Mutating a minibinder against a DJ-1/PfpI domain-containing protein

The target is a DJ-1/PfpI domain-containing protein from Digitaria exilis.

Target sequence: MGTEEMEAVILAGVLRRAGADVTVASVEDGLEVEASCGSRIVADTHIASCADQVFDLVALPGGMPGSVRLRDSDILQRITVRQAEEKRLYGAICAAPAVVLMPWGLHRRKKVVVSQYGDLPTFRAVESNVQVSGELTTSRGPGTSFQFALSFVEQMFGRHAAEDVDRVLVCQKKL

Starting binder sequence: PRVLTVLDADRKSGAERRGYVFLMLPMPELGGFLAVDARTPEEAERQIRRYLPPDEQAEAIAAARRAFRRRDRRLAQ

All structures and binding effects described here are computed, not measured.

Q: Does the mutant with L to R at position 30, A to Y at position 35 and D to F at position 37 hold the target more tightly?

A: Seemingly not; its predicted grip stays similar, and the starting binder remains the running best. Binder Y35 adds packing against target M64 and L120, while binder F37 still meets target P65. Binder R30 gains a hydrogen bond to the backbone of target P103 but brings positive charge near target R108. Gains and costs may cancel.

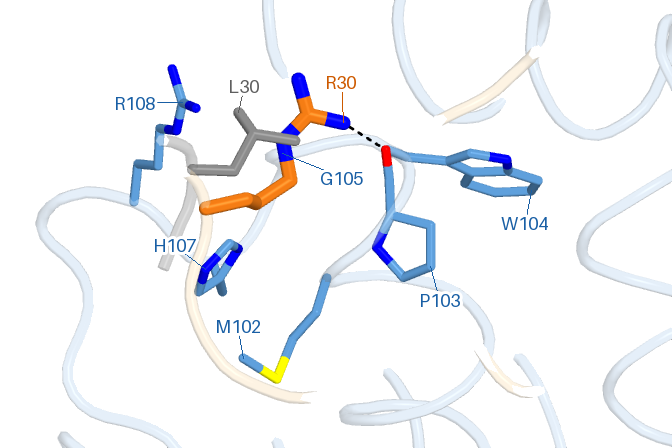
L to R at position 30, with the old side chain gray, the new one orange and target residues, including P103, H107 and R108, blue. In every panel, a dashed line is a polar contact in that particular model; the discussion ignores those that don't recur across predictions.

Q: Is the binder improved by V to G at position 3, F to Y at position 33 and Q to A at position 47?

A: It appears not; predicted binding worsens greatly, and no reliable complex emerges. Binder V3 normally nestles among target L15, V22, L57 and M156, a hydrophobic pocket that glycine cannot fill. Alanine also cannot make binder Q47's hydrogen bond to target R71. Either loss could contribute.

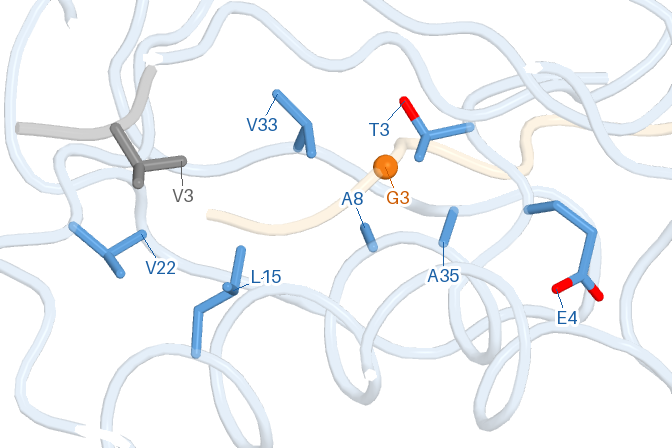
V to G at position 3, overlaid on the earlier pose, with target A8, L15 and V22.

Q: What's the verdict on V to Q at position 3 and F to I at position 22?

A: Unfavourable, with much weaker predicted binding and no trustworthy placement of the binder. Glutamine would push a longer, polar group into the hydrophobic pocket around binder V3. Replacing binder F22 also takes an aromatic ring away from target M64 and Y117, so the blame may be shared.

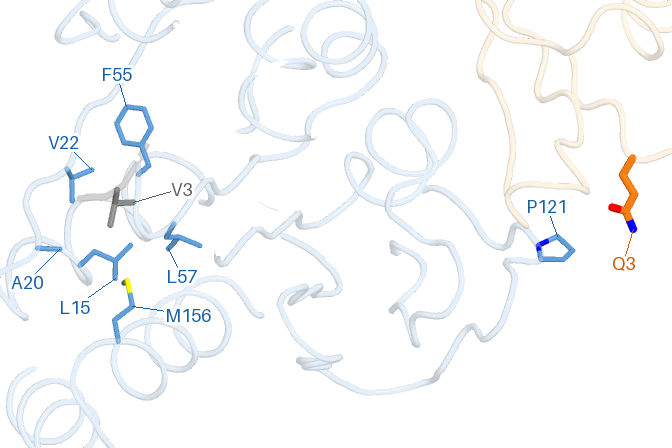
V to Q at position 3, overlaid on the earlier pose, with target L15, V22, L57 and M156.

Q: Does the mutant with P to E at position 1, L to Q at position 7 and L to H at position 30 gain or lose affinity?

A: It is predicted to lose a great deal. Binder Q7 keeps leucine's place among target V24, V33 and I41, and its new hydrogen bonds to the target backbone may not repay burying an amide. Binder E1 brings negative charge near target D56. Binder H30 gains a hydrogen bond to target R108 but loses the one to target H107.

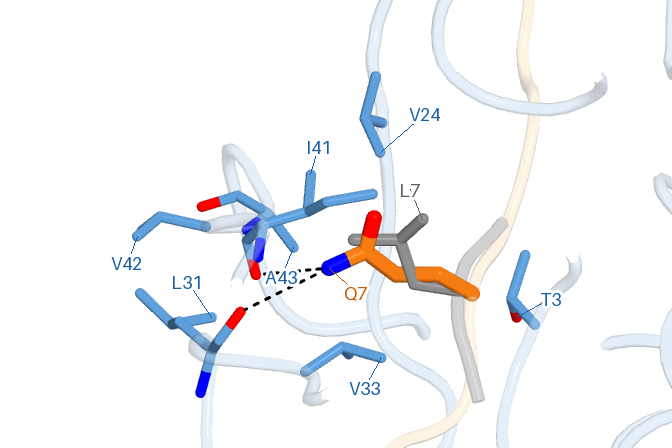
L to Q at position 7, with target V24, L31, V33 and I41.

Q: Do R to E at position 2, L to I at position 4 and R to E at position 50 tighten the binder's hold?

A: Seemingly not; the modelled grip loosens sharply, leaving the binder's position uncertain. Binder R50 forms salt bridges with target D72 and D74, which would probably repel glutamate. Binder E2 could likewise be unwelcome near target D56, and isoleucine may fit differently where binder L4 meets target F55, V58 and I79.

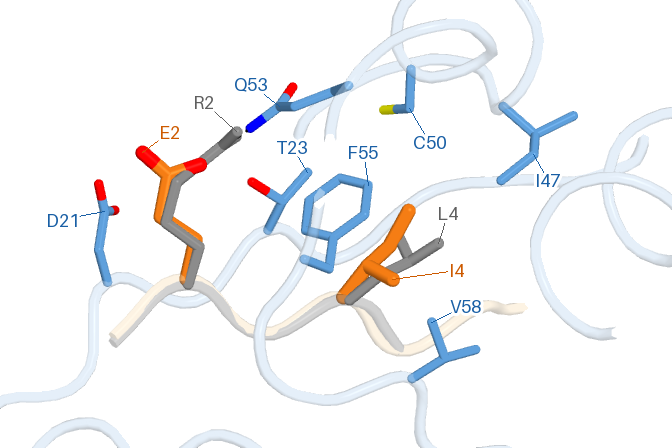
L to I at position 4 and R to E at position 2, with target Q53, F55 and V58.

Q: Is the binder improved by R to M at position 2, E to Y at position 29 and R to H at position 50?

A: It appears not; computed binding is far worse, with no dependable structure to inspect. Methionine lacks the polar tip that binder R2 offers target Q53 and V54. Histidine, shorter and mostly neutral, is unlikely to preserve binder R50's salt bridges. Binder E29 only grazes target R108, so its role is unclear.

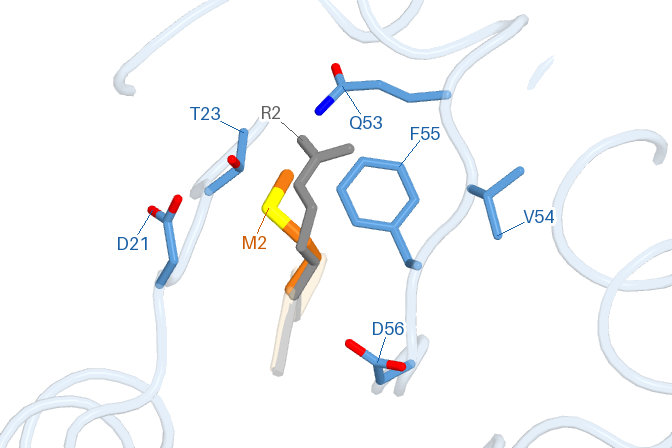
R to M at position 2, with target Q53, V54, F55 and D56.

Q: What's the verdict on L to Y at position 4, R to M at position 17 and F to Y at position 33?

A: Unfavourable: predicted binding falls steeply, and the complex cannot be modelled convincingly. Binder L4 sits among target I47, F55, V58 and I79, where tyrosine is plausibly too bulky and polar. Binder R17 merely brushes target P65 and binder F33 rests against target L120 and P121, but neither of those mutations can be ruled out.

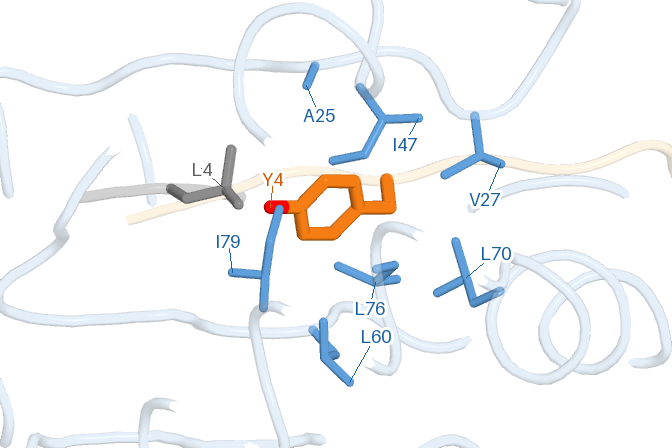
L to Y at position 4, overlaid on the earlier pose, with target I47, L60 and I79.

Q: Does the mutant with R to Q at position 17 and R to E at position 50 gain or lose affinity?

A: It loses much of its predicted affinity, and no clear binding arrangement remains. Because binder R17 hardly reaches the target, the charge reversal beside target D72 and D74 is the likelier cause. That inference fits the earlier mutants lacking binder R50.

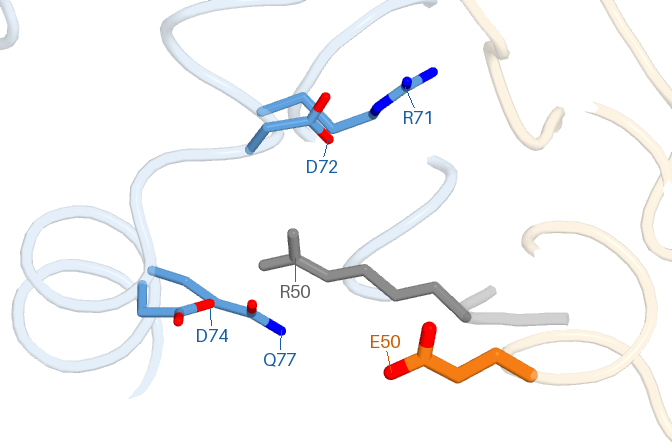
R to E at position 50, overlaid on the earlier pose, with target R71, D72, D74 and Q77.

Q: Does the mutant with T to I at position 5, R to H at position 11 and A to Y at position 35 hold on more tightly?

A: Seemingly yes; predicted binding improves, and this becomes the running best. Binder I5 gives up threonine's hydrogen bond to target A59 but fits among target L11, A12, V22 and P61, while binder V6 gains a backbone bond to that same A59. Binder H11 removes a positive charge near target R69. Binder Y35 lies against target Y117 and hydrogen bonds to its backbone. Better burial and less repulsion may both help, though this tyrosine also appears in the neutral first mutant.

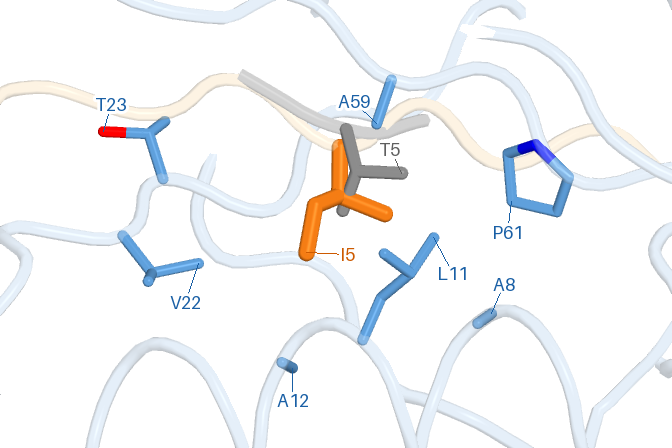
T to I at position 5, with target L11, A12, V22 and P61.

Q: Is the running best improved by V to T at position 3, L to N at position 4 and D to S at position 10?

A: It appears not; expected binding worsens drastically, and the binder cannot be placed with confidence. Polar groups replace binder V3 and L4 in hydrophobic surroundings, probably making them costly to bury. Binder D10's contact with target M1 may also suffer.

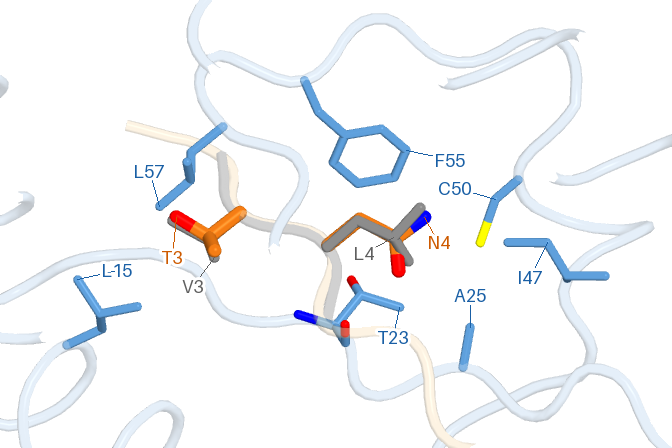
L to N at position 4 and V to T at position 3, with target L15, F55 and L57.

Q: What's the verdict on A to Y at position 9, M to W at position 27 and Y to W at position 35?

A: Unfavourable, with weaker predicted binding. Binder Y9 adds a hydrogen bond to target E34, but binder W27 loses methionine's contact with target M102. Binder W35 still touches target Y117 yet no longer bonds to its backbone. The losses apparently outweigh the gains.

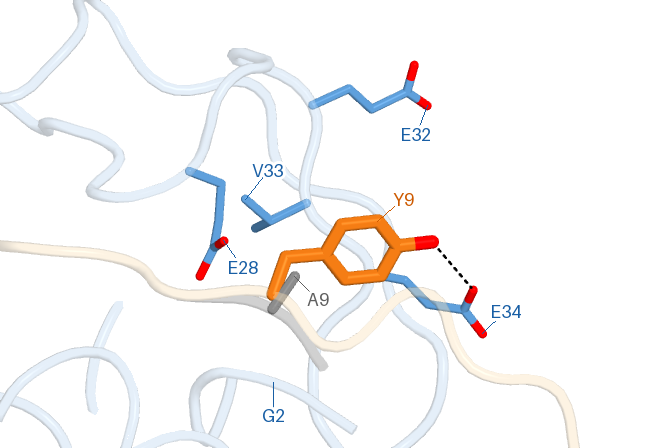
A to Y at position 9, with target E28, V33 and E34.

Q: Does the mutant with A to E at position 15 and Y to S at position 20 gain or lose affinity?

A: It gains predicted affinity, and both mutations are carried forward. Neither position makes lasting contact with the target before or after, so the contacts do not explain the gain. An effect on the binder's own fold is possible.

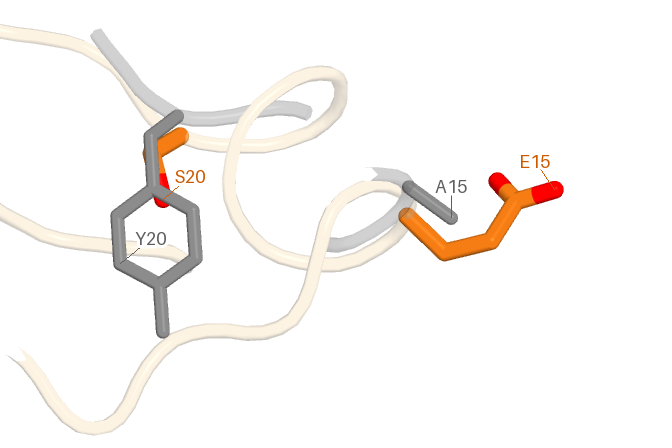
A to E at position 15 and Y to S at position 20, with no target residue near enough to draw.

Q: Do G to R at position 19, M to R at position 24 and A to E at position 62 tighten the binder's hold?

A: Seemingly yes; the modelled grip strengthens, and all three join the running best. None of these positions touches the target consistently in either design, so again the contacts offer no explanation. Replacing glycine often steadies a helix, which might apply at binder position 19.

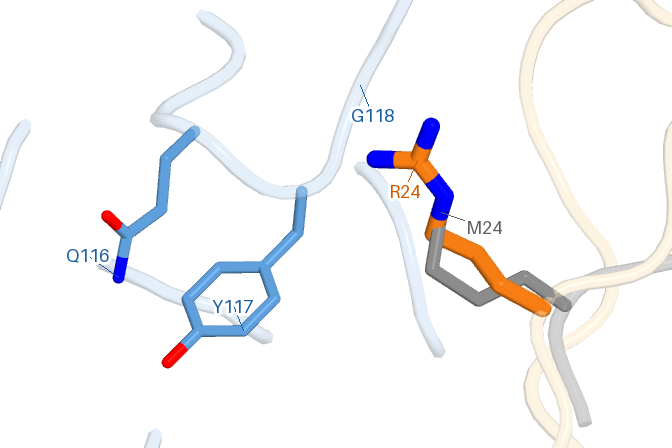
M to R at position 24, with target Q116, Y117 and G118.

Q: Is the binder improved by L to Y at position 30, F to P at position 33 and Y to L at position 35?

A: It appears not; predicted binding is far weaker. Binder L35 keeps contact with target V99 but loses target M64 and Y117, including the hydrogen bond. Binder Y30 trades target P103 for target G105 and R108. Proline may distort the binder's strand, where neighbouring L34 no longer leans on target R71.

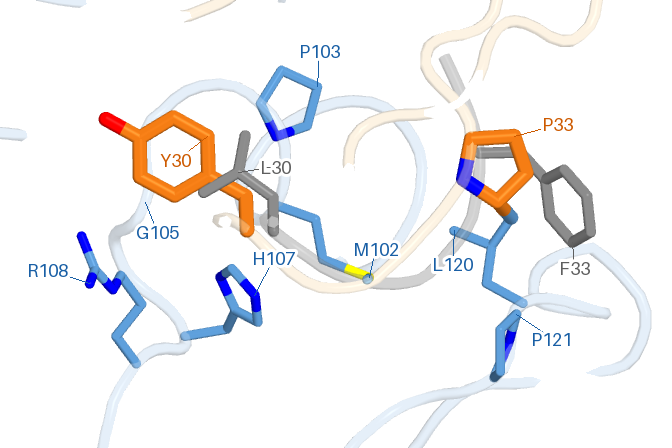
L to Y at position 30 and F to P at position 33, with target P103, H107, R108 and L120.

Q: What's the verdict on R to S at position 2, A to H at position 9 and Y to M at position 35?

A: Unfavourable; computed binding weakens. Binder S2 keeps its backbone pairing and adds hydrogen bonding to target D56, but loses target Q53. Binder H9 reaches target E34. Binder M35 loses target M64 and the bond to the backbone of target Y117. Every replacement of binder Y35 drops that bond and fares worse, suggesting that the hydroxyl matters.

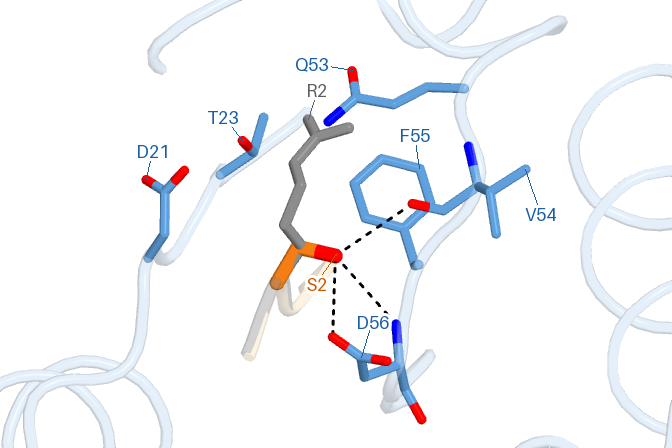
R to S at position 2, with target Q53, V54, F55 and D56.

The best design overall carries T to I at position 5, R to H at position 11, A to E at position 15, G to R at position 19, Y to S at position 20, M to R at position 24, A to Y at position 35 and A to E at position 62. It is predicted to bind far better than the starting binder, and its interface is modelled with confidence.

Final binder sequence: PRVLIVLDADHKSGEERRRSVFLRLPMPELGGFLYVDARTPEEAERQIRRYLPPDEQAEAIEAARRAFRRRDRRLAQ

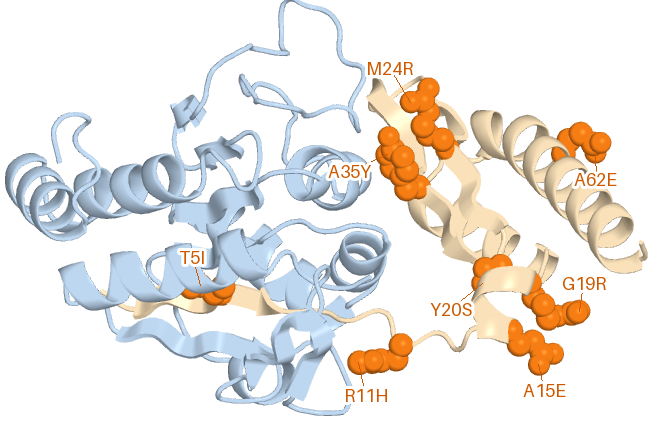
The final complex, with the target pale blue, the binder pale orange and side chains that differ from the start as orange spheres.

The predictions favour a binder whose first strand, positions 2 to 7, pairs its backbone with the target strands around T23 and L57. Hydrophobic side chains suit its core: binder V3, L4, I5, V6 and L7, preceded by R2 reaching target Q53. Elsewhere they favour tyrosine at binder position 35, packing and hydrogen bonding with target Y117, and arginine at binder position 50, facing target D72 and D74. Positions away from the interface also seem worth exploring.

They disfavour glycine at binder position 3, polar residues at 3, 4 and 7, tyrosine at 4, proline at 33, and giving up binder Y35 or R50. Because every mutant combines mutations, each single-position preference remains an inference.